How does an antibody grip a surface where bulky aromatic rings lie among charges of both signs? The rings call for nonpolar cover, while a charge that suits one target residue may repel its neighbor. That is the problem posed by this site on a bacterial M15 family peptidase.

The target sequence is: MVLTTQEIKDANLEFSTQVAYLAEVEKPLKLRQKQSVFLNNIAKLITWANAQGYELTAGEMWRSDQQQALYKKQGLTKASRSKHQDRLAFDINLFINGVYQTGREAYKPLSDYWKSLHPDNVAGYDWGWDANHFEMK

We start from this antibody Fv: VH: QVQLVQSGAEVRKPGASVKVSCKASGDTFSSYATSWVRQAPGQGLEWMGSINHSSGTPAYAQKFQGRVTITADESTSTAYMELSSLRSEDTAIYYCARVLPGSAALGSWGKGTLVTVSS VL: DIQMTQSPSTLSASIGDRVTITCRASEGIYKDLAWYQQKPGKAPKLLIYKASTLQSGAPSRFSGSGSGTDFTLTISSLQPDDFATYYCQQYEYMPITFGGGTKLEIK

Computed backbone of the complex, before any changes:
């Protein structure tokens, strides 16, 4: 049996991820240093949250140039660039006692901790509906 | 202080579309979010949707899902709301508003754009 | 969706009166509540957020209180500029929802 349509799509996504990795290693030194700080702070947030008894799953972490253009073509965004494309944003889903949190206030402890880690850290909690979003300016 | 300048009044026939713009100044556009709220004549306030300028991902009220498209253009510091398949009950003033930093309340409001839908 | 019930829908009061407007949420929203003032032909103006925090530039005669489901906007001594329609709004859960409004009129 040859690959299904879904298996072909999954393989193309894996290839796109590899291409994006290669482009990442060629970025200017200043942006790469920022991305390293961001990633280290995400690790601190995850470790801290787990120590509080929170359960986390990852949402969107990185968005390729191709994926951003596709979202724009599909009308899902009009923005030409996203912090996810710069690897300076990370969406985190919160579970408390096995229950996925849909309210804004449940994310306040994560938001407060995230903002304490760096003056450039911004949390989607401050915007309302996007409380699971964490970024660095 | 952010200042929001909305596009001018529009008149449309039923079934048409309208696109309202909201240009921002005074803040970093990509760091904040814009909400769209409408008010029919003599009625209260109704949230239509919002967009996070950083992610570019909108959220919509279920009532408008499939008819509303909310977008943002960082290069011009402008947010847009497009409403399609217009009906007479879509006659309203359409406001854009910016989220107040540190809360999700709507801190700055545009002056509103009157959209009139008449057969 | 979270239903926001304001009462009264219309309130008549005299200059100098203490005025209280209430807002009730159908489920707990912590303190994620804002109050807006709107005058005819004008955009709404934020007065209070986080249930009790006065917005910069709003008159100190306005105060807010409450948490959970029951919230109150109070005007300590009514002034002529305060005759307007007032809306509460929750921002804890999507979709964002507003109360039906309270029209404050001159007695």

HC and LC mark the binder's heavy and light chains, and residues without either label belong to the target. Numbering is sequential along each chain, with no antibody scheme applied. All structures and outcomes are computed rather than measured, with each change in binding reflecting how a structure prediction model rates that variant's interface.

## Variant 1

We begin with HC Leu100 to Tyr and LC Glu92 to Ile. The leucine only grazes Asp126. The glutamate lies against Gly103, Arg104 and Glu105, and hydrogen bonds to the backbone there.

The predicted effect is negative, so the starting design remains the incumbent, our best so far. The variant cannot be placed reliably on the target. Isoleucine cannot make glutamate's side-chain hydrogen bonds, which may matter, but the tyrosine could also be responsible.

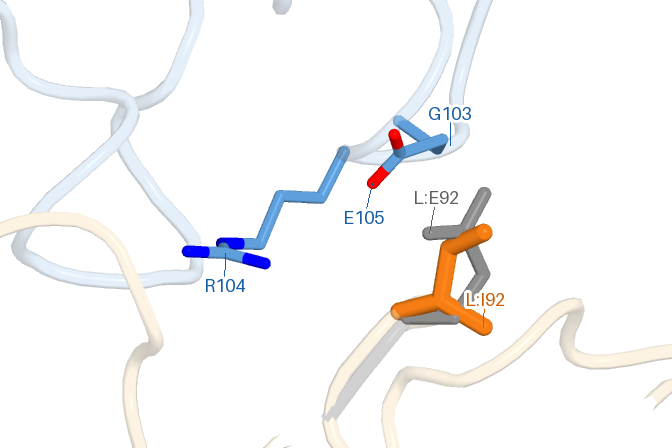
LC Glu92 to Ile is overlaid on the earlier design's pose beside Gly103, Arg104 and Glu105, with the old side chain gray, the new one orange and target residues blue. Only one of the repeated predictions is pictured each time, with dashes for its possible hydrogen bonds; some don't hold up in repeat predictions, and the text doesn't count them.

## Variant 2

LC Lys31 to Asp reverses the charge of a CDR-L1 residue that has no lasting contact with the target.

The calculation favors it, and it joins the incumbent. The aspartate sits near the like charge of Glu105, LC Asp32 now rests against Glu105, and HC Gly56 loses a backbone hydrogen bond to Thr77. These contacts do not readily explain the gain.

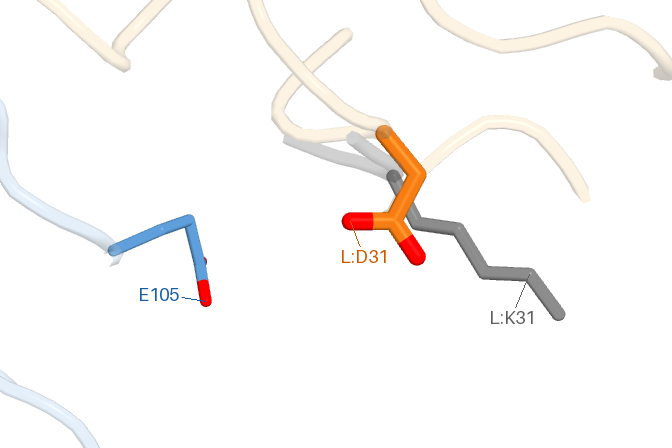
LC Lys31 to Asp is shown with Glu105.

## Variant 3

Next come HC Ser55 to His and LC Lys50 to Trp. The serine brushes Ser82, while the lysine, though close to the positive Arg104, forms a salt bridge with Glu105.

This pair is expected to reduce affinity and is dropped. No dependable binding geometry emerges. Losing the salt bridge is a plausible cost, although either new ring might be hard to accommodate.

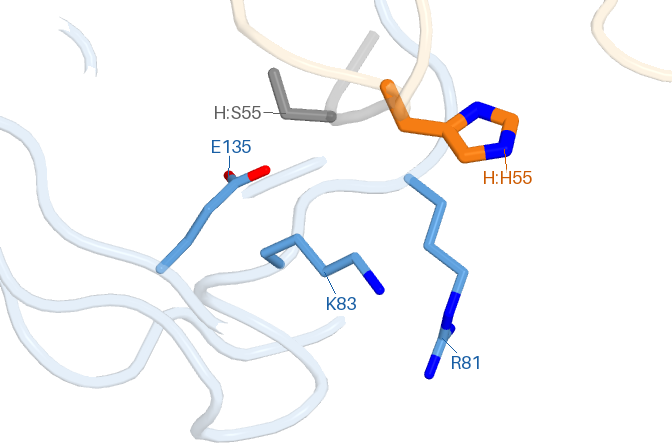
HC Ser55 to His appears with Arg81, Lys83 and Glu135.

## Variant 4

Here the mutations surround Trp129: HC Ile51 to Val, HC Ala59 to Tyr and LC Met94 to Phe. The alanine and methionine both lie against that tryptophan, which the isoleucine scarcely reaches.

The combination is predicted to destabilize the complex, so the incumbent stands. The variant's placement is too uncertain to give contacts, but two added rings may crowd the space that Trp129 occupies.

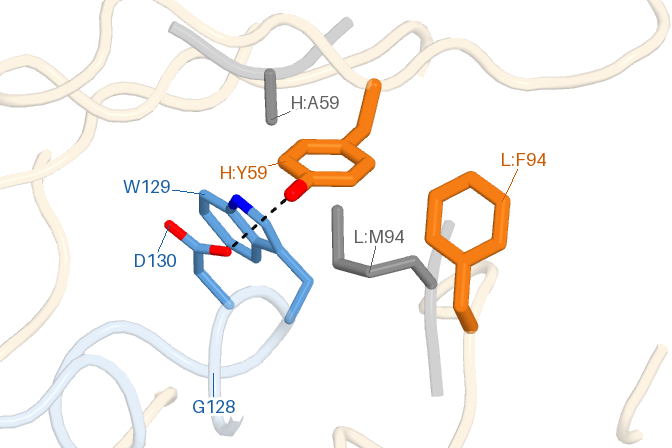
HC Ala59 to Tyr and LC Met94 to Phe are drawn with Gly128, Trp129 and Asp130.

## Variant 5

Now take HC Pro58 to Ile, LC Tyr91 to Val and LC Ile96 to Trp. The proline skims Leu76, the tyrosine leans on Arg104, and the isoleucine makes no consistent contact.

The predicted effect is positive, and all three are carried forward. HC Ile58 meets Thr77, and LC Trp96 covers Gly128 and Trp129. LC Val91 hardly reaches Arg104, but LC Asp32 now lies against it. HC Thr57 gains packing and a hydrogen bond with Asp130, while HC Thr71 leaves Lys78. Fuller nonpolar packing probably helps, though no single mutation can take the credit.

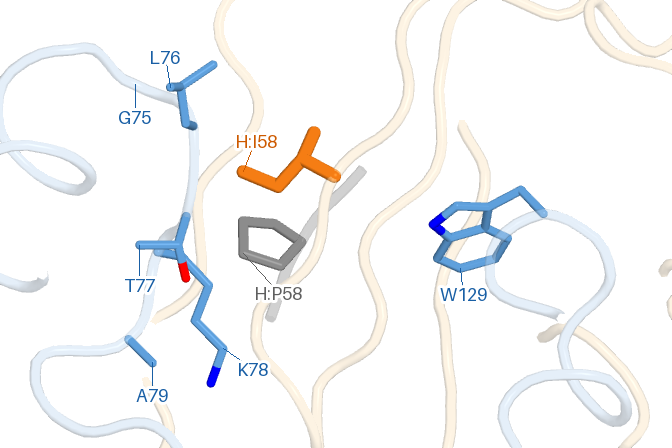
HC Pro58 to Ile is shown with the Gly75 to Ala79 stretch and Trp129.

## Variant 6

This variant combines HC Tyr32 to Asp, HC Leu100 to Ile and LC Tyr30 to Ser. The old HC residues lightly touch Trp127 and Asp126, respectively, and the LC tyrosine rests on Glu105.

The set is expected to enhance affinity and enters the incumbent. HC Asp32 has no stable contact, HC Ile100 still grazes Asp126, and LC Ser30 still meets Glu105. LC Glu92 loses a hydrogen bond to the Arg104 backbone. The source of the benefit is not evident from these contacts.

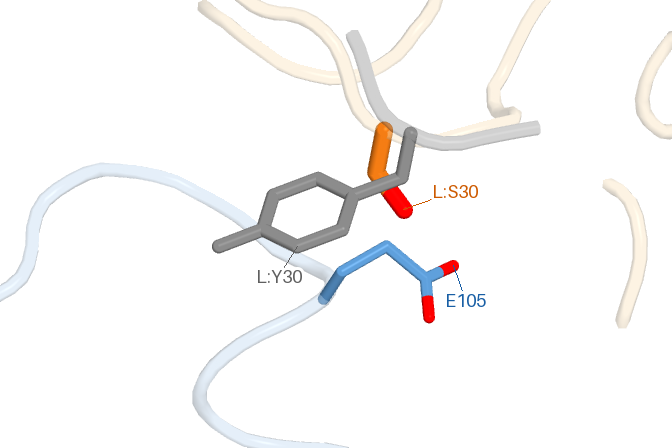
LC Tyr30 to Ser is pictured beside Glu105.

## Variant 7

LC Tyr93 to Phe removes the hydroxyl from a ring that lies across Thr102 and Gly103.

The predicted effect is neutral, so tyrosine stays. Phenylalanine keeps the same packing, which suggests that the hydroxyl is dispensable. A salt bridge also appears between HC Glu74 and Lys78, without a net gain.

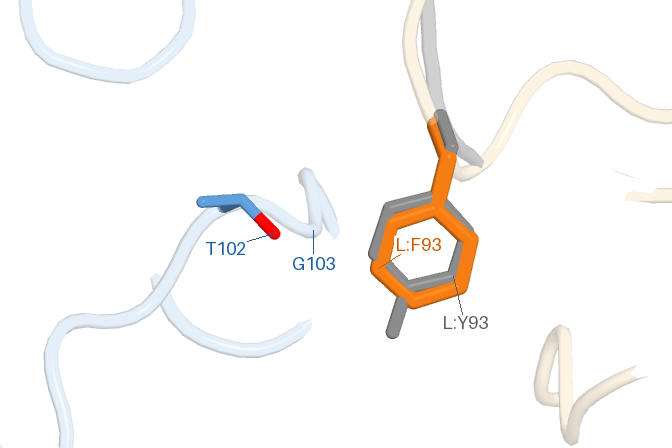
LC Tyr93 to Phe appears with Thr102 and Gly103.

## Variant 8

In CDR-H3, HC Ser103 to Asp puts a negative charge on a residue at the fringe of Arg104.

It is disfavored by the calculation and set aside. The aspartate forms no salt bridge and only brushes Arg104 and Asp126. It may pay for approaching another acid without being repaid by the arginine.

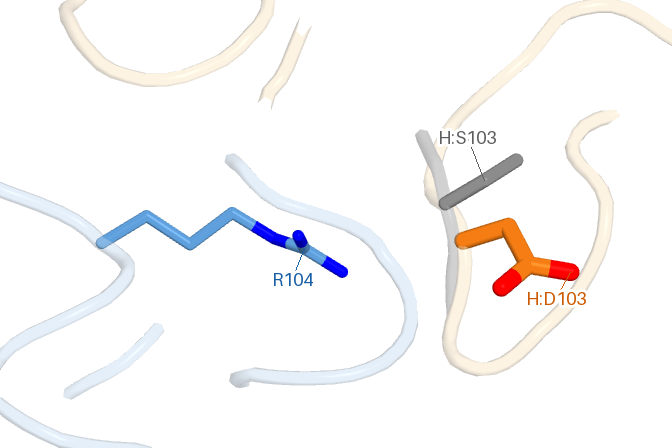
HC Ser103 to Asp is drawn with Arg104.

## Variant 9

LC Ser30 to Thr adds a methyl group to a side chain resting against Glu105.

Predicted affinity is essentially unchanged, and the incumbent keeps serine. Threonine makes the same contact, so the methyl seems to be tolerated without adding anything.

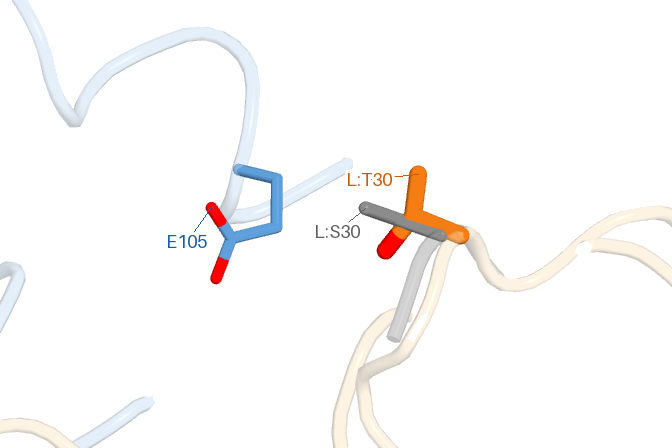
LC Ser30 to Thr is shown next to Glu105.

## Variant 10

Consider HC Ile100 to Arg, HC Ala104 to Asn and LC Lys50 to His. The isoleucine grazes Asp126, and the alanine lightly touches Arg104, Asp126, Trp127 and Gly128. The lysine holds its salt bridge to Glu105.

The predicted effect is strongly negative, and none is kept. HC Asn104 meets Gly128 and hydrogen bonds to its backbone, and HC Ile58 gains a backbone hydrogen bond with Leu76. However, neither HC Arg100 nor LC His50 engages the target steadily. The lost salt bridge is again a suspect, though the CDR-H3 mutations may contribute.

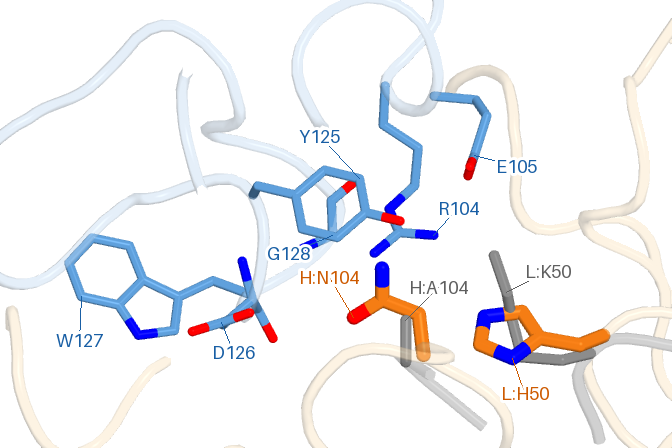
HC Ala104 to Asn and LC Lys50 to His appear with Arg104, Glu105 and Tyr125 through Gly128.

## Variant 11

LC Val91 to Leu lengthens a CDR-L3 side chain that only just reaches Arg104.

This is predicted to destabilize the complex greatly, so valine remains. Leucine touches Arg104 just as faintly, while HC Gly102 loses its backbone hydrogen bond with Asp126. Perhaps leucine's shape displaces CDR-H3. The larger tyrosine occupies this position in the starting design, so size alone is unlikely to be the explanation.

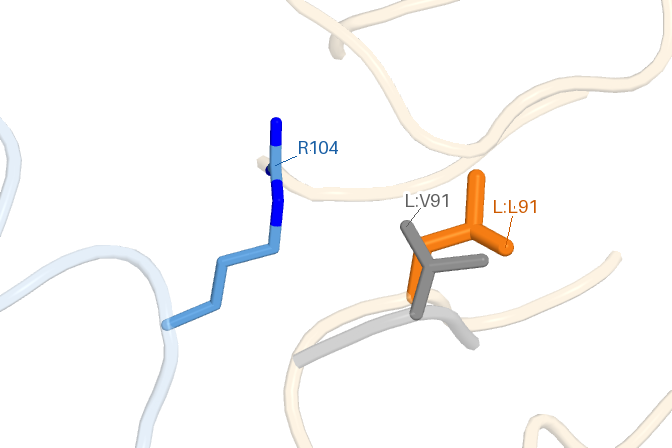
LC Val91 to Leu is pictured with Arg104.

## Variant 12

HC Pro101 to Lys swaps a rigid residue, in marginal contact with Asp126, for a flexible, positive one.

The calculation shows no real preference, and proline is retained. Lysine lies along Asp126 and Trp127 without forming a salt bridge, and the HC Ala72 backbone gains a hydrogen bond to Lys78. Added loop flexibility may offset these contacts.

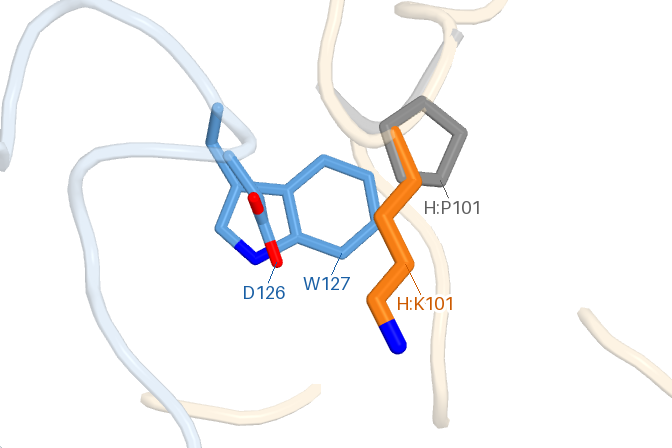
HC Pro101 to Lys is drawn with Asp126 and Trp127.

## Variant 13

HC Ser103 to Arg is paired with LC Val91 to Leu. Both old residues sit at the edge of Arg104.

The pair is expected to reduce affinity sharply, leaving the incumbent in place. Both new residues remain at that edge, and HC Gly102 loses a backbone hydrogen bond, this time to Arg104. Leucine alone is already strongly disfavored and could account for the result, so we learn little about the new arginine.

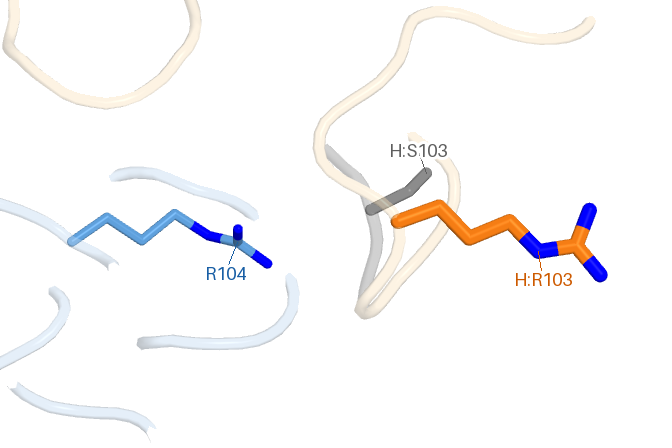
HC Ser103 to Arg is shown with the target's Arg104.

## Variant 14

We turn to HC Phe29 to Ser in CDR-H1 and HC Ser54 to His in CDR-H2. In the incumbent, neither old residue has a persistent target contact.

Together they are predicted to stabilize the complex, and both are adopted. HC His54 settles against Lys83, HC Ser29 remains out of contact, and HC Ala72 loses its packing with Lys78. The histidine's longer reach may supply the gain, but an indirect effect of the serine cannot be excluded.

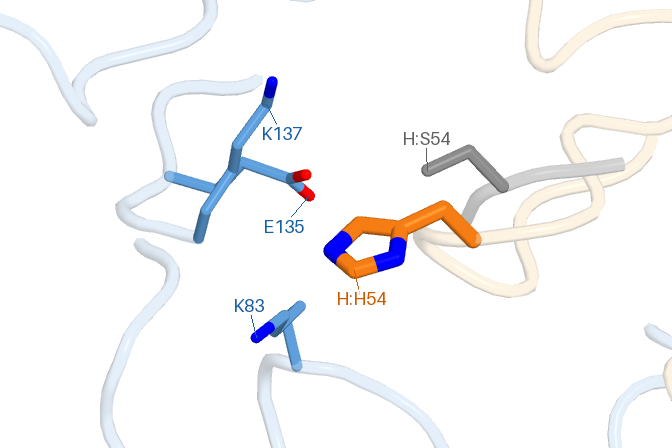
HC Ser54 to His appears with Lys83, Glu135 and Lys137.

## Variant 15

The mutations here are HC Ile58 to Ala and LC Trp96 to Tyr. The isoleucine by now spans Leu76, Thr77 and Lys78, while the tryptophan covers Gly128 and Trp129.

The calculation strongly disfavors this variant, and it is discarded. HC Ala58 gives up that loop and merely brushes Trp129. LC Tyr96 still meets Trp129 and hydrogen bonds to the backbone of Gly128 and Trp129, while HC Pro101 gains packing with Asp126. The new polar contacts apparently cannot replace the lost nonpolar surface, though we cannot divide the cost between the positions.

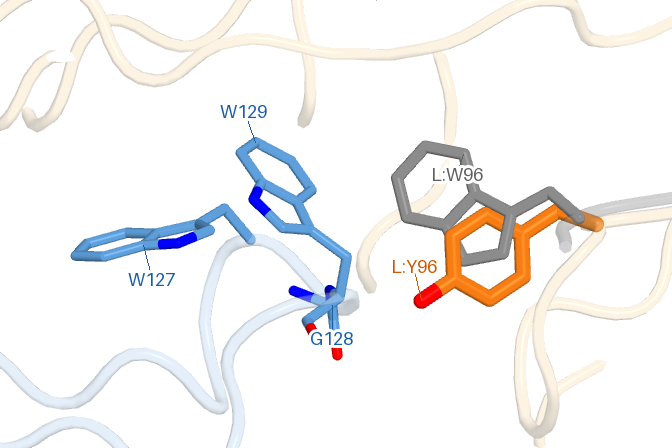
LC Trp96 to Tyr is drawn with Trp127, Gly128 and Trp129.

## Variant 16

This variant carries HC Pro101 to Ile, LC Asp32 to Val and LC Val91 to Ile. The proline grazes Asp126. The aspartate lies against Arg104 and Glu105 and forms a salt bridge with the arginine, to which the LC Val91 backbone also hydrogen bonds.

The predicted effect is negative, and the incumbent holds. HC Ile101 meets Asp126 and Trp127, LC Val32 keeps only Glu105, and LC Ile91 scarcely touches Arg104. LC Lys50 loses both its proximity to Arg104 and its salt bridge with Glu105. The broken salt bridges probably outweigh the gains, which include packing and a hydrogen bond from LC Glu92 to Arg104.

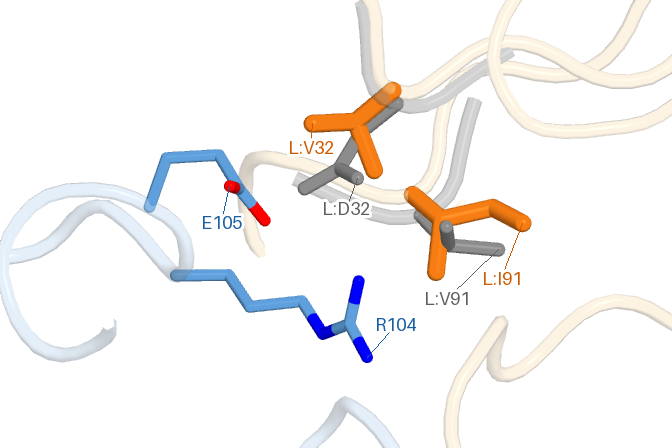
LC Asp32 to Val and LC Val91 to Ile are shown with Arg104 and Glu105.

## Variant 17

HC Thr57 to Gln extends a polar residue that rests on Asp130 and hydrogen bonds to both it and Trp127.

Little change in affinity is expected, so threonine stays. Glutamine keeps the Asp130 interactions and reaches His133, but gives up the bond to Trp127. It looks like an even trade.

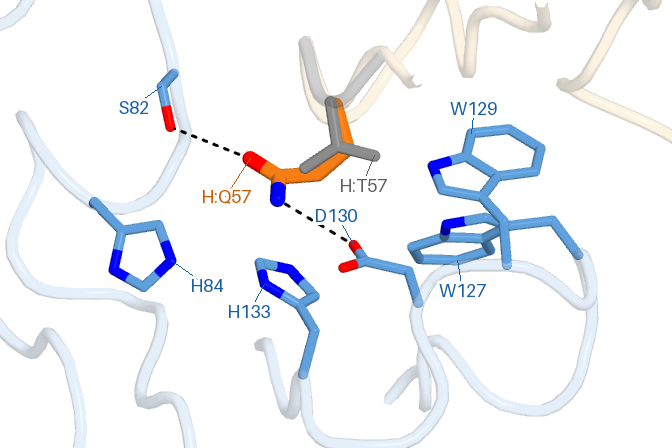
HC Thr57 to Gln is pictured with target residues including Trp127, Asp130 and His133.

## What the predictions favor

The best design overall is variant 14, which also carries the mutations of variants 2, 5 and 6. The calculation strongly favors it over the start, with moderate confidence in the modelled interface.

Its sequence is: VH: QVQLVQSGAEVRKPGASVKVSCKASGDTSSSDATSWVRQAPGQGLEWMGSINHHSGTIAYAQKFQGRVTITADESTSTAYMELSSLRSEDTAIYYCARVIPGSAALGSWGKGTLVTVSS VL: DIQMTQSPSTLSASIGDRVTITCRASEGISDDLAWYQQKPGKAPKLLIYKASTLQSGAPSRFSGSGSGTDFTLTISSLQPDDFATYYCQQVEYMPWTFGGGTKLEIK

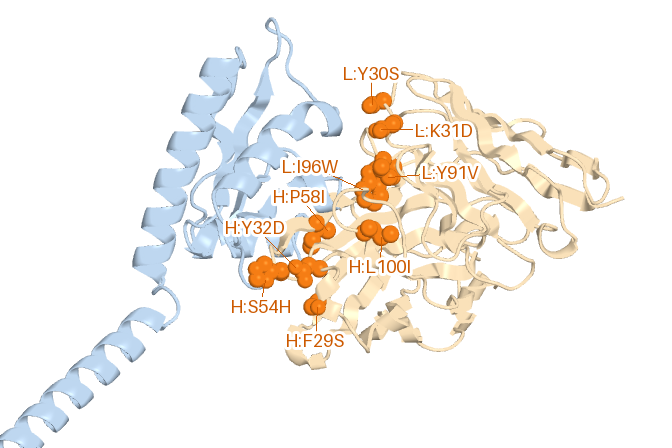
The whole final complex has the target in pale blue, the binder in pale orange and the side chains that differ from the start as orange spheres.

Around Trp127 and Trp129, the predictions favor a largely nonpolar cradle that includes small residues at HC Ala33, HC Ser50 and HC Ala59, along with HC Val99, LC Met94 and the broad ring of LC Trp96. Beside it, they favor a branched hydrophobic residue, HC Ile58, against Leu76 through Lys78, and HC His54 against Lys83. The evidence for these side chains comes from contacts and combined mutations. Either threonine or glutamine at HC position 57 can hydrogen bond to Asp130.

At Arg104 and Glu105, the preferred arrangement gives each charge a partner, LC Asp32 and LC Lys50 respectively, with LC Glu92 bonding to the target backbone. Serine or threonine serves at LC position 30, and tyrosine or phenylalanine at LC position 93.

The clearest things to avoid, each tested alone, are leucine in place of LC Val91 and aspartate in place of HC Ser103. The predictions also disfavor combinations that break the salt bridges, put rings at both HC position 59 and LC position 94, or shrink HC Ile58 and LC Trp96 together.